Engineer: The target is an ABM domain-containing protein from Aspergillus subgenus Circumdati: MYRSPWIDCMEENRFTMAPIHLIATLRPAAGKEQLLREVLRQTVDRVADIEIGCLTFLLTETRGDDVVVVFKVIERWLNLEALEQHHGRDWLQQMYQTFKDNELLDGTERIEHLTLIAGFVAR

The starting binder is a nanobody: QVQLVESGGGLVQAGGSLRLSCAASGRLFILQVIAWFRQAPGKEREFVAAVGRFGSTEYADSVKGRFTISRDNAKNTVFLQMNSLKPEDTAVYYCAASESSMLQGKPRDYDYWGQGTQVTVSS

The two are predicted to dock like this:
């Protein structure tokens, strides 16, 4: 009996069935704050509409001193498969192309993968 | 963390071919983009090619049509096939990796780096 690579991948990912936590940080280029905010908000809407394996997807912003807004996207994914499906979405790749074509970022997107130690999501 | 090890460099005659390999180890699921950069003596490190996890690619203009980047996710290895080599391709070639899905061309956008492999093209 042939075992498909997908079946083997699922069995090998047993230790990664716990939710995956990450934060993405995006620094808008000068003068691109509103356009970047709008593009990111549209991505939030698509994740909410399409991706059942996304547990949390929060677009937030912080103010530094008096100079620059910074966007942080707080993400929780059901498992590695859900996150990999997210990364393969054509509209997500289109979002990244939009960042490049319109020079929306100062630098690149920074990703921090986090290990949950303690907490809760909702009461 | 992530480690990257390049191999396959060497001496080759102009018009010849070489295939470089970049083997990745460690927390591989966090790596989205793997790229090749090169640095000739007295010059800054320059972008050569990048490949995303799902097959998207980007090439520097100077290597388009001659170099092909590819990725074998099952073996956690990225290859750079270099054909029609010219003396100007002589450089130390570096593998780099990013947690962002953006196909970026600047060294500062890459989180992880290998030690480099020398490519020398003689006339």
């Amino acid at each position: 009996m042939y075992r498909s690579p997908w079946i083997d991948c699922m069995e090998e990912n047993r230790f990664t069935m716990a939710p995956i936590h990450l934060i993405a940080t995006l620094r808008p280029a000068a003068g691109k704050e509103q356009l970047l905010r709008e593009v990111l908000r549209q991505t939030v809407d698509r994740v909410a509409d399409i991706e059942i394996g996304c547990l949390t997807f929060l677009l937030t912003e912080t103010r530094g001193d008096d100079v620059v807004v910074v966007f942080k996207v707080i993400e929780r994914w059901l498992n590695l498969e859900a996150l990999e499906q997210h990364h393969g979405r054509d509209w997500l790749q289109q979002m990244y192309q939009t960042f490049k074509d319109n020079e929306l970022l100062d630098g690149t997107e920074r990703i921090e993968h986090l290990t949950l130690i303690a907490g809760f999501v909702a009461r | 963390q992530v480690q990257l090890v390049e191999s396959g460099g060497g001496l080759v005659q102009a018009g010849g071919s070489l295939r470089l390999s970049c083997a990745a180890s460690g927390r591989l699921f966090i790596l989205q983009v793997i790229a090749w950069f090169r640095q000739a003596p007295g010059k800054e490190r320059e972008f050569v090619a990048a490949v995303g996890r799902f097959g998207s690619t980007e090439y520097a203009d100077s290597v388009k049509g001659r170099f092909t980047i590819s990725r074998d996710n099952a073996k956690n290895t990225v290859f750079l096939q270099m054909n029609s080599l010219k003396p100007e391709d002589t450089a130390v070639y570096y593998c780099a990796a990013s947690e962002s899905s953006m196909l970026q061309g600047k060294p500062r956008d890459y989180d992880y780096w290998g030690q480099g492999t020398q490519v020398t093209v003689s006339s």

How does it sit on the target?

Analyst: It has no reliably predicted placement. All structures and outcomes here come from computation, and none has been checked by experiment. Residues are numbered sequentially along each chain, without an antibody numbering scheme.

Engineer: What is the verdict on Asp109Glu in CDR3: tighter, looser or the same?

Analyst: Looser, by prediction. The acidic side chain grows longer, but neither version has a dependable pose, so contacts cannot explain the loss. The starting design remains the template, the best so far on which each mutant is built.

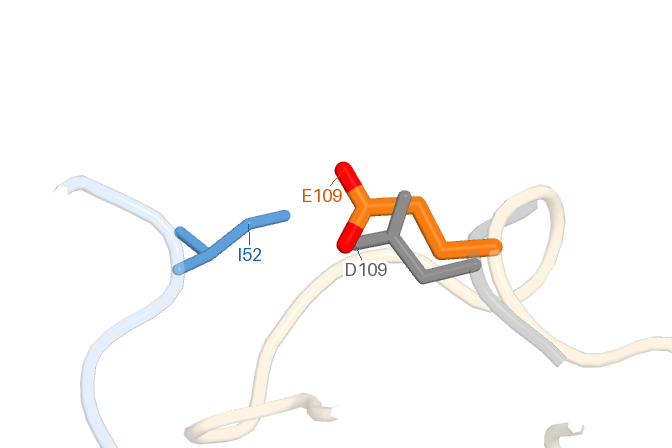
Asp109Glu is shown near target Ile52, with the old binder laid onto the new pose, the old side chain gray, the new one orange and the target blue. Here and below, any dashes link polar atoms that lie close in one sampled model; some don't hold up in repeat predictions, and the text doesn't count them.

Engineer: Is Phe54Ala + Glu99Asn enhancing, neutral or detrimental?

Analyst: Enhancing, as modelled, and it becomes the template. A defined pose appears, with Ala54 in CDR2 grazing the target helix at Glu84, His87 and Gly88. Asn99 in CDR3 hydrogen-bonds through both backbone and side chain to the backbone of target Ile111, on a strand. Less bulk by the helix or a neutral amide by the strand may help, but the two effects cannot be separated.

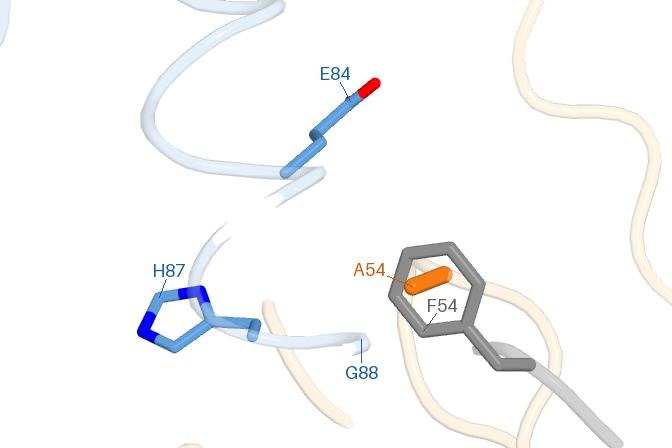
Phe54Ala is shown with target Glu84, His87 and Gly88.

Engineer: Would Ile30Ser + Ser56Asn outcompete the template?

Analyst: Yes, it is predicted to, and both substitutions are kept. In CDR1, Ile30 rests against target His113, whereas Ser30 has no lasting partner. Position 56 in CDR2 brushes target Gln93 either way. The pose shifts and binder Asn99 loses its backbone-to-backbone bond with target Ile111, so the contacts leave the gain unexplained.

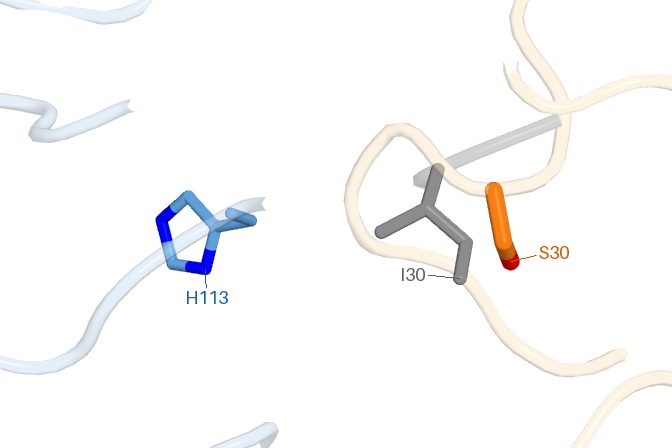
Ile30Ser is shown with target His113.

Engineer: Is Gly52Ala + Ser101Ala a tighter or a looser binder?

Analyst: Tighter, as computed, making it the template. Position 52 in CDR2 has no persistent target contact before or after. In CDR3, Ser101 lies against target Tyr96, and Ala101 reaches His87 too, perhaps because a methyl suits those rings. Binder Gln32 gains a hydrogen bond to target His87 and binder Arg53 meets target Glu84, while binder Ser100 loses hydrogen bonds to target Thr108 and the Glu109 backbone. Neither substitution can take sole credit.

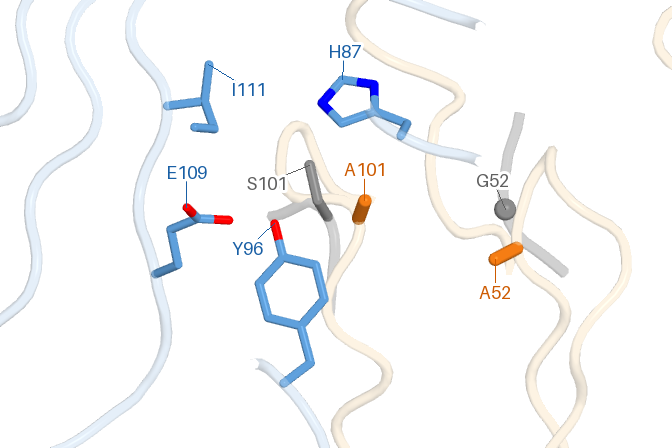
Ser101Ala and Gly52Ala are shown with target His87, Tyr96, Glu109 and Ile111.

Engineer: Does Met102Tyr + Tyr110Asp, both in CDR3, tend to improve or spoil binding?

Analyst: It is predicted to spoil it badly, so the template stays. Met102 nestles against target Tyr96, Phe99, Lys100 and Leu105, and Tyr110 skims target Arg110. The mutant has no trustworthy pose. That largely hydrophobic patch may fit flexible methionine better than a rigid ring, though the new aspartate could also be responsible.

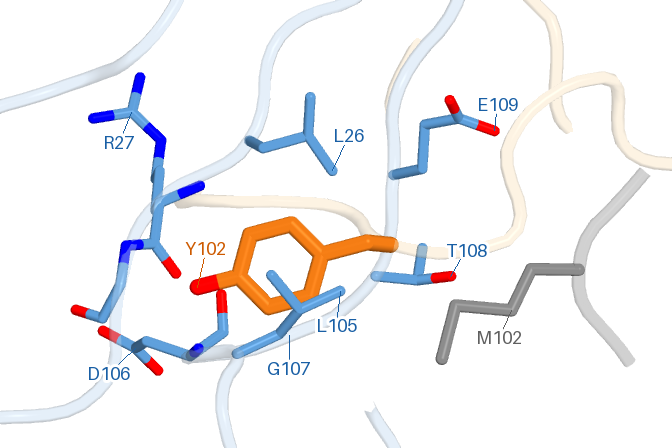
Met102Tyr is laid onto the earlier design's pose, near target residues including Leu26, Pro28 and Leu105.

Engineer: And the verdict on Asn99Ile + Asp111Met, also in CDR3?

Analyst: Far looser in the prediction, and it is dropped. No clear pose survives. Isoleucine lacks the amide with which Asn99 bonds to the target's Ile111 backbone, and methionine cannot replace the salt bridge from binder Asp111 to target Arg110. Either loss could matter.

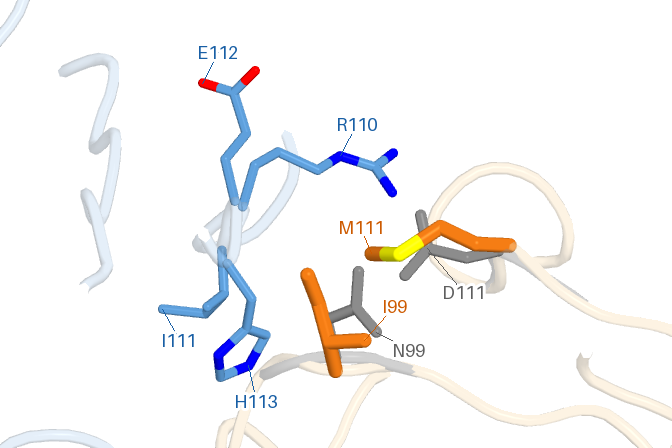
Asn99Ile and Asp111Met are laid onto the earlier design's pose, beside target Arg110 through His113.

Engineer: How would you classify Gln32Tyr + Asn99Gln?

Analyst: Strongly detrimental to predicted affinity, so the template holds. Gln32 in CDR1 touches and hydrogen-bonds to target His87, while Asn99 holds target Ile111. With both enlarged, the binder cannot be placed reliably, which may reflect crowding at either site.

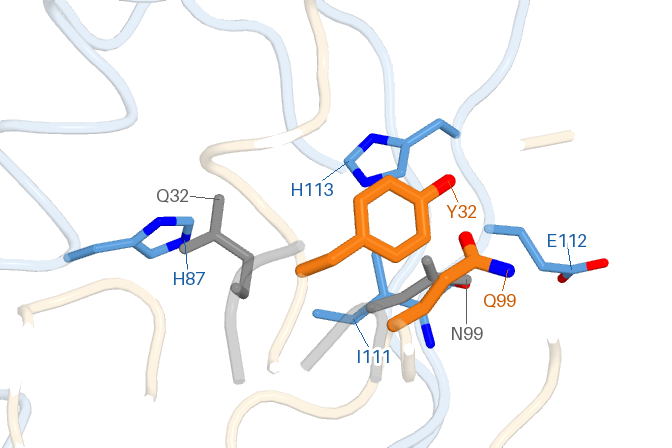
Asn99Gln and Gln32Tyr are shown with target His87, Ile111, Glu112 and His113.

Engineer: Would Leu31Ile in CDR1 outcompete the template?

Analyst: No, it is expected to lose and is set aside. Leu31 has no stable target contact, and Ile31 only grazes target Trp6. The pose moves: binder Ser30 meets target His113 and binder Arg108 forms a salt bridge with target Asp106, but binder Phe29 leaves target Ile20 and Leu80. Branching nearer the backbone may reshape the loop.

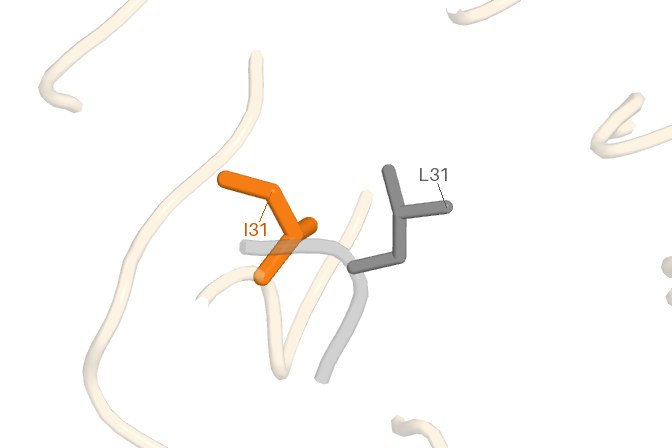
Leu31Ile is shown with no target residue close enough to draw.

Engineer: Is Gln32Gly tighter or looser than the template?

Analyst: Much tighter, by prediction, and it is carried forward. Gly32 gives up glutamine's hydrogen bond and hardly reaches target His87. Binder Ser30 now makes a hydrogen bond to that histidine and settles against target Leu83 and Glu84, although binder Phe29 leaves target Ile20 and Leu80. Removing the side chain plausibly gives CDR1 the room or flexibility to seat on the helix.

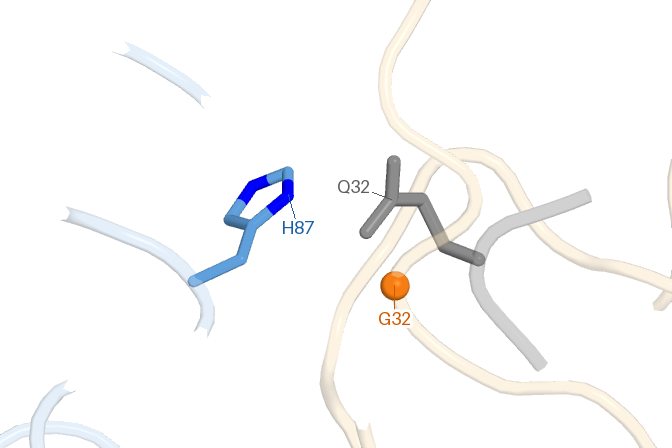
Gln32Gly is shown with target His87.

Engineer: Does Ser100Leu in CDR3 improve binding or spoil it?

Analyst: It spoils modelled binding severely, so serine stays. Ser100 hydrogen-bonds to target Glu109 and sits against target Ile111, while the mutant lacks a credible pose. Leucine has no hydroxyl and is probably too bulky there.

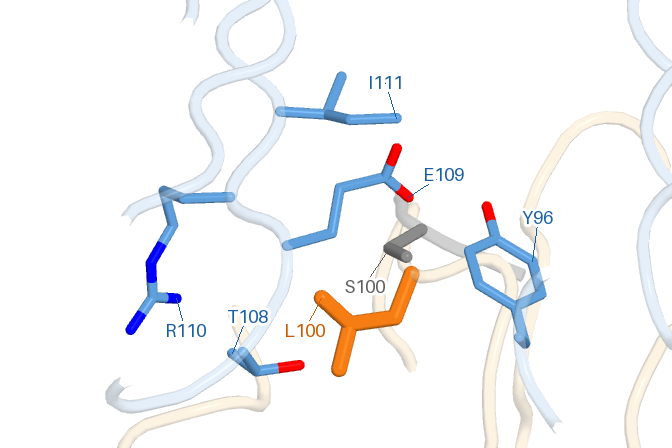
Ser100Leu is laid onto the earlier design's pose, near target Tyr96 and Thr108 through Ile111.

Engineer: Tighter, looser or the same for Phe29Asn + Asn99Trp?

Analyst: Far looser, as computed, and neither is kept. Phe29 in CDR1 leans on target His113, whereas Asn29 merely brushes target Glu84. Trp99 touches target Ile111 and His113 as Asn99 does, but lacks its amide. Binder Arg27 and Arg53 gain contacts with target Leu80 and His87 respectively, yet binder Ser30 loses its hold on the helix, which may be the greater cost.

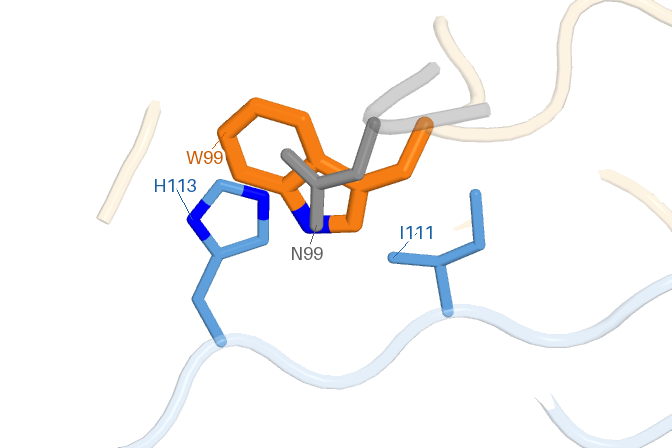
Asn99Trp is shown with target Ile111 and His113.

Engineer: Is Ile34Met in CDR1 enhancing, neutral or detrimental?

Analyst: Enhancing, in the prediction, and this mutant becomes the template. Neither side chain makes sustained contact with the target, so the interface offers no explanation. An effect on the nanobody's internal packing is possible.

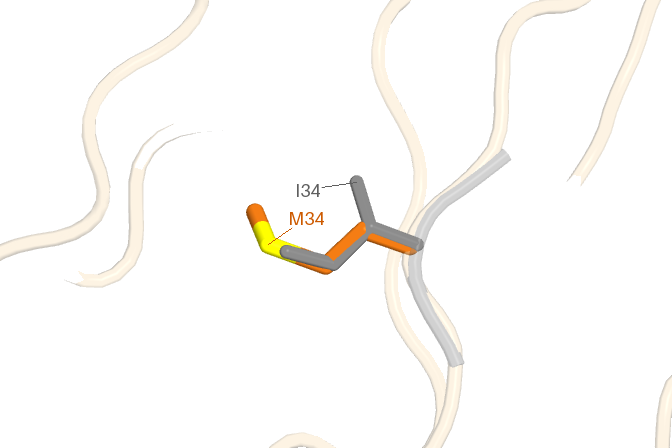
Ile34Met is shown with no target residue near enough to draw.

Engineer: Would Ser30Pro + Asn99Gly win against the template?

Analyst: No, it is predicted to lose, so the template stands. Pro30 covers target Leu80, Leu83, Glu84 and His87 but lacks serine's hydrogen bond. Gly99 loses the bond to target Ile111 and only skims the strand. A new salt bridge from binder Arg27 to target Glu84 and a hydrogen bond from binder Asn56 to target Gln93 apparently fail to compensate.

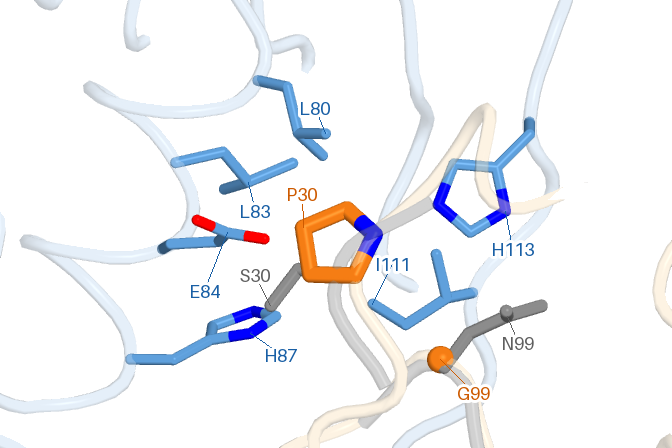
Ser30Pro and Asn99Gly are shown with target Leu80, Leu83, Glu84, His87, Ile111 and His113.

Engineer: Is Ser30Thr alone tighter or looser?

Analyst: Looser, as modelled, and it is not adopted. Thr30 still touches target Leu83 and bonds to His87, but loses Glu84. Binder Arg53 comes off target Gly88, while binder Asn56 gains a bond to target Gln93. The extra methyl seems to disturb a close fit.

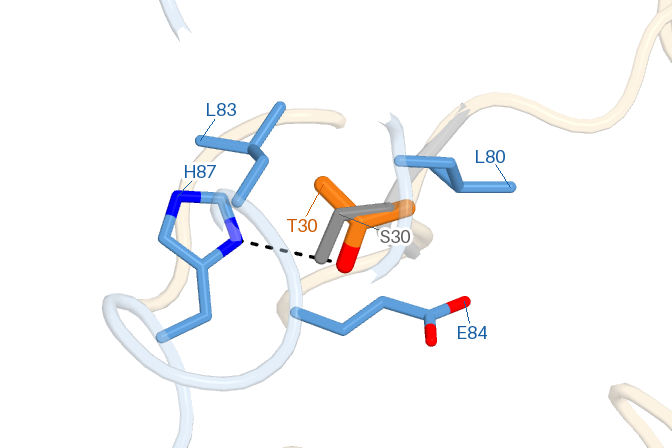
Ser30Thr is shown with target Leu80, Leu83, Glu84 and His87.

Engineer: Does Ser30Ile + Ala54Gly tend to improve or spoil binding?

Analyst: It is expected to spoil it greatly, leaving the template unchanged. Ile30 lies against target Leu80, Leu83 and His113, without serine's bond to His87. Gly54 scarcely reaches target Gly88, where alanine rests. Binder Arg53 loses its packing on target His87 and Gly88, and binder Ala101 its backbone bond to target Gln93. Either substitution could be unseating the binder from the helices.

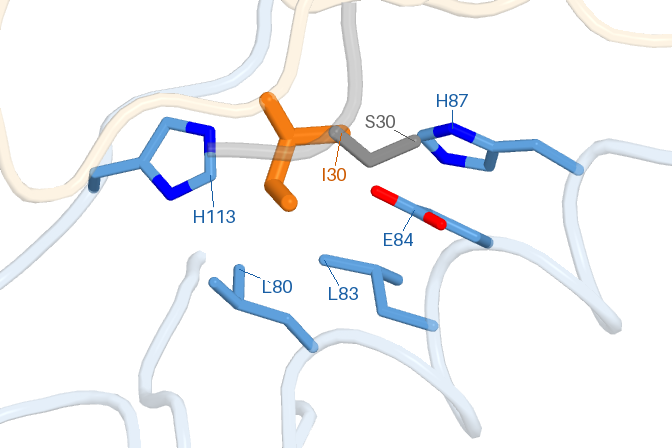
Ser30Ile is shown with target Leu80, Leu83, Glu84, His87 and His113.

Engineer: Which design is best overall?

Analyst: The one carrying Ile30Ser + Gln32Gly + Ile34Met + Gly52Ala + Phe54Ala + Ser56Asn + Glu99Asn + Ser101Ala. It is predicted to be far better than the start, with a well-defined interface. Its sequence is: QVQLVESGGGLVQAGGSLRLSCAASGRLFSLGVMAWFRQAPGKEREFVAAVARAGNTEYADSVKGRFTISRDNAKNTVFLQMNSLKPEDTAVYYCAASNSAMLQGKPRDYDYWGQGTQVTVSS

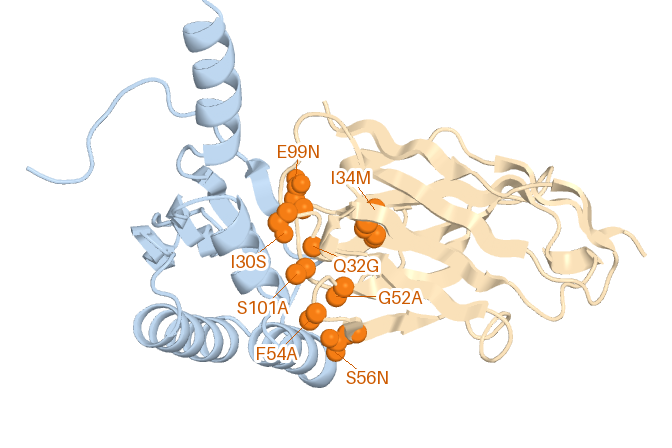
The final complex is shown with the target pale blue, the binder pale orange and side chains that differ from the start as orange spheres.

Engineer: What does this target want from a binder?

Analyst: Along the target's helices, the predictions favor small binder residues: Ser30 bonding to target His87, Gly32 apparently making room, Ala54 against target Gly88, and Ala101 against target His87 and Tyr96. Flexible, hydrophobic Met102 on the binder covers the patch around target Phe99.

Along the target's strand and adjoining loop, they favor short polar side chains, with binder Asn99 bonding to the target's Ile111 backbone and binder Ser100 to target Glu109. Binder Phe29 rests on target His113, and salt bridges join binder Arg53, Glu58 and Asp111 to target Glu84, Lys100 and Arg110 respectively.

The predictions argue against enlarging binder Ser30 or Ser100, and against isoleucine at 31. Every mutant replacing binder Asn99 or Met102 also fares worse, though always alongside another substitution, so that advice is less certain.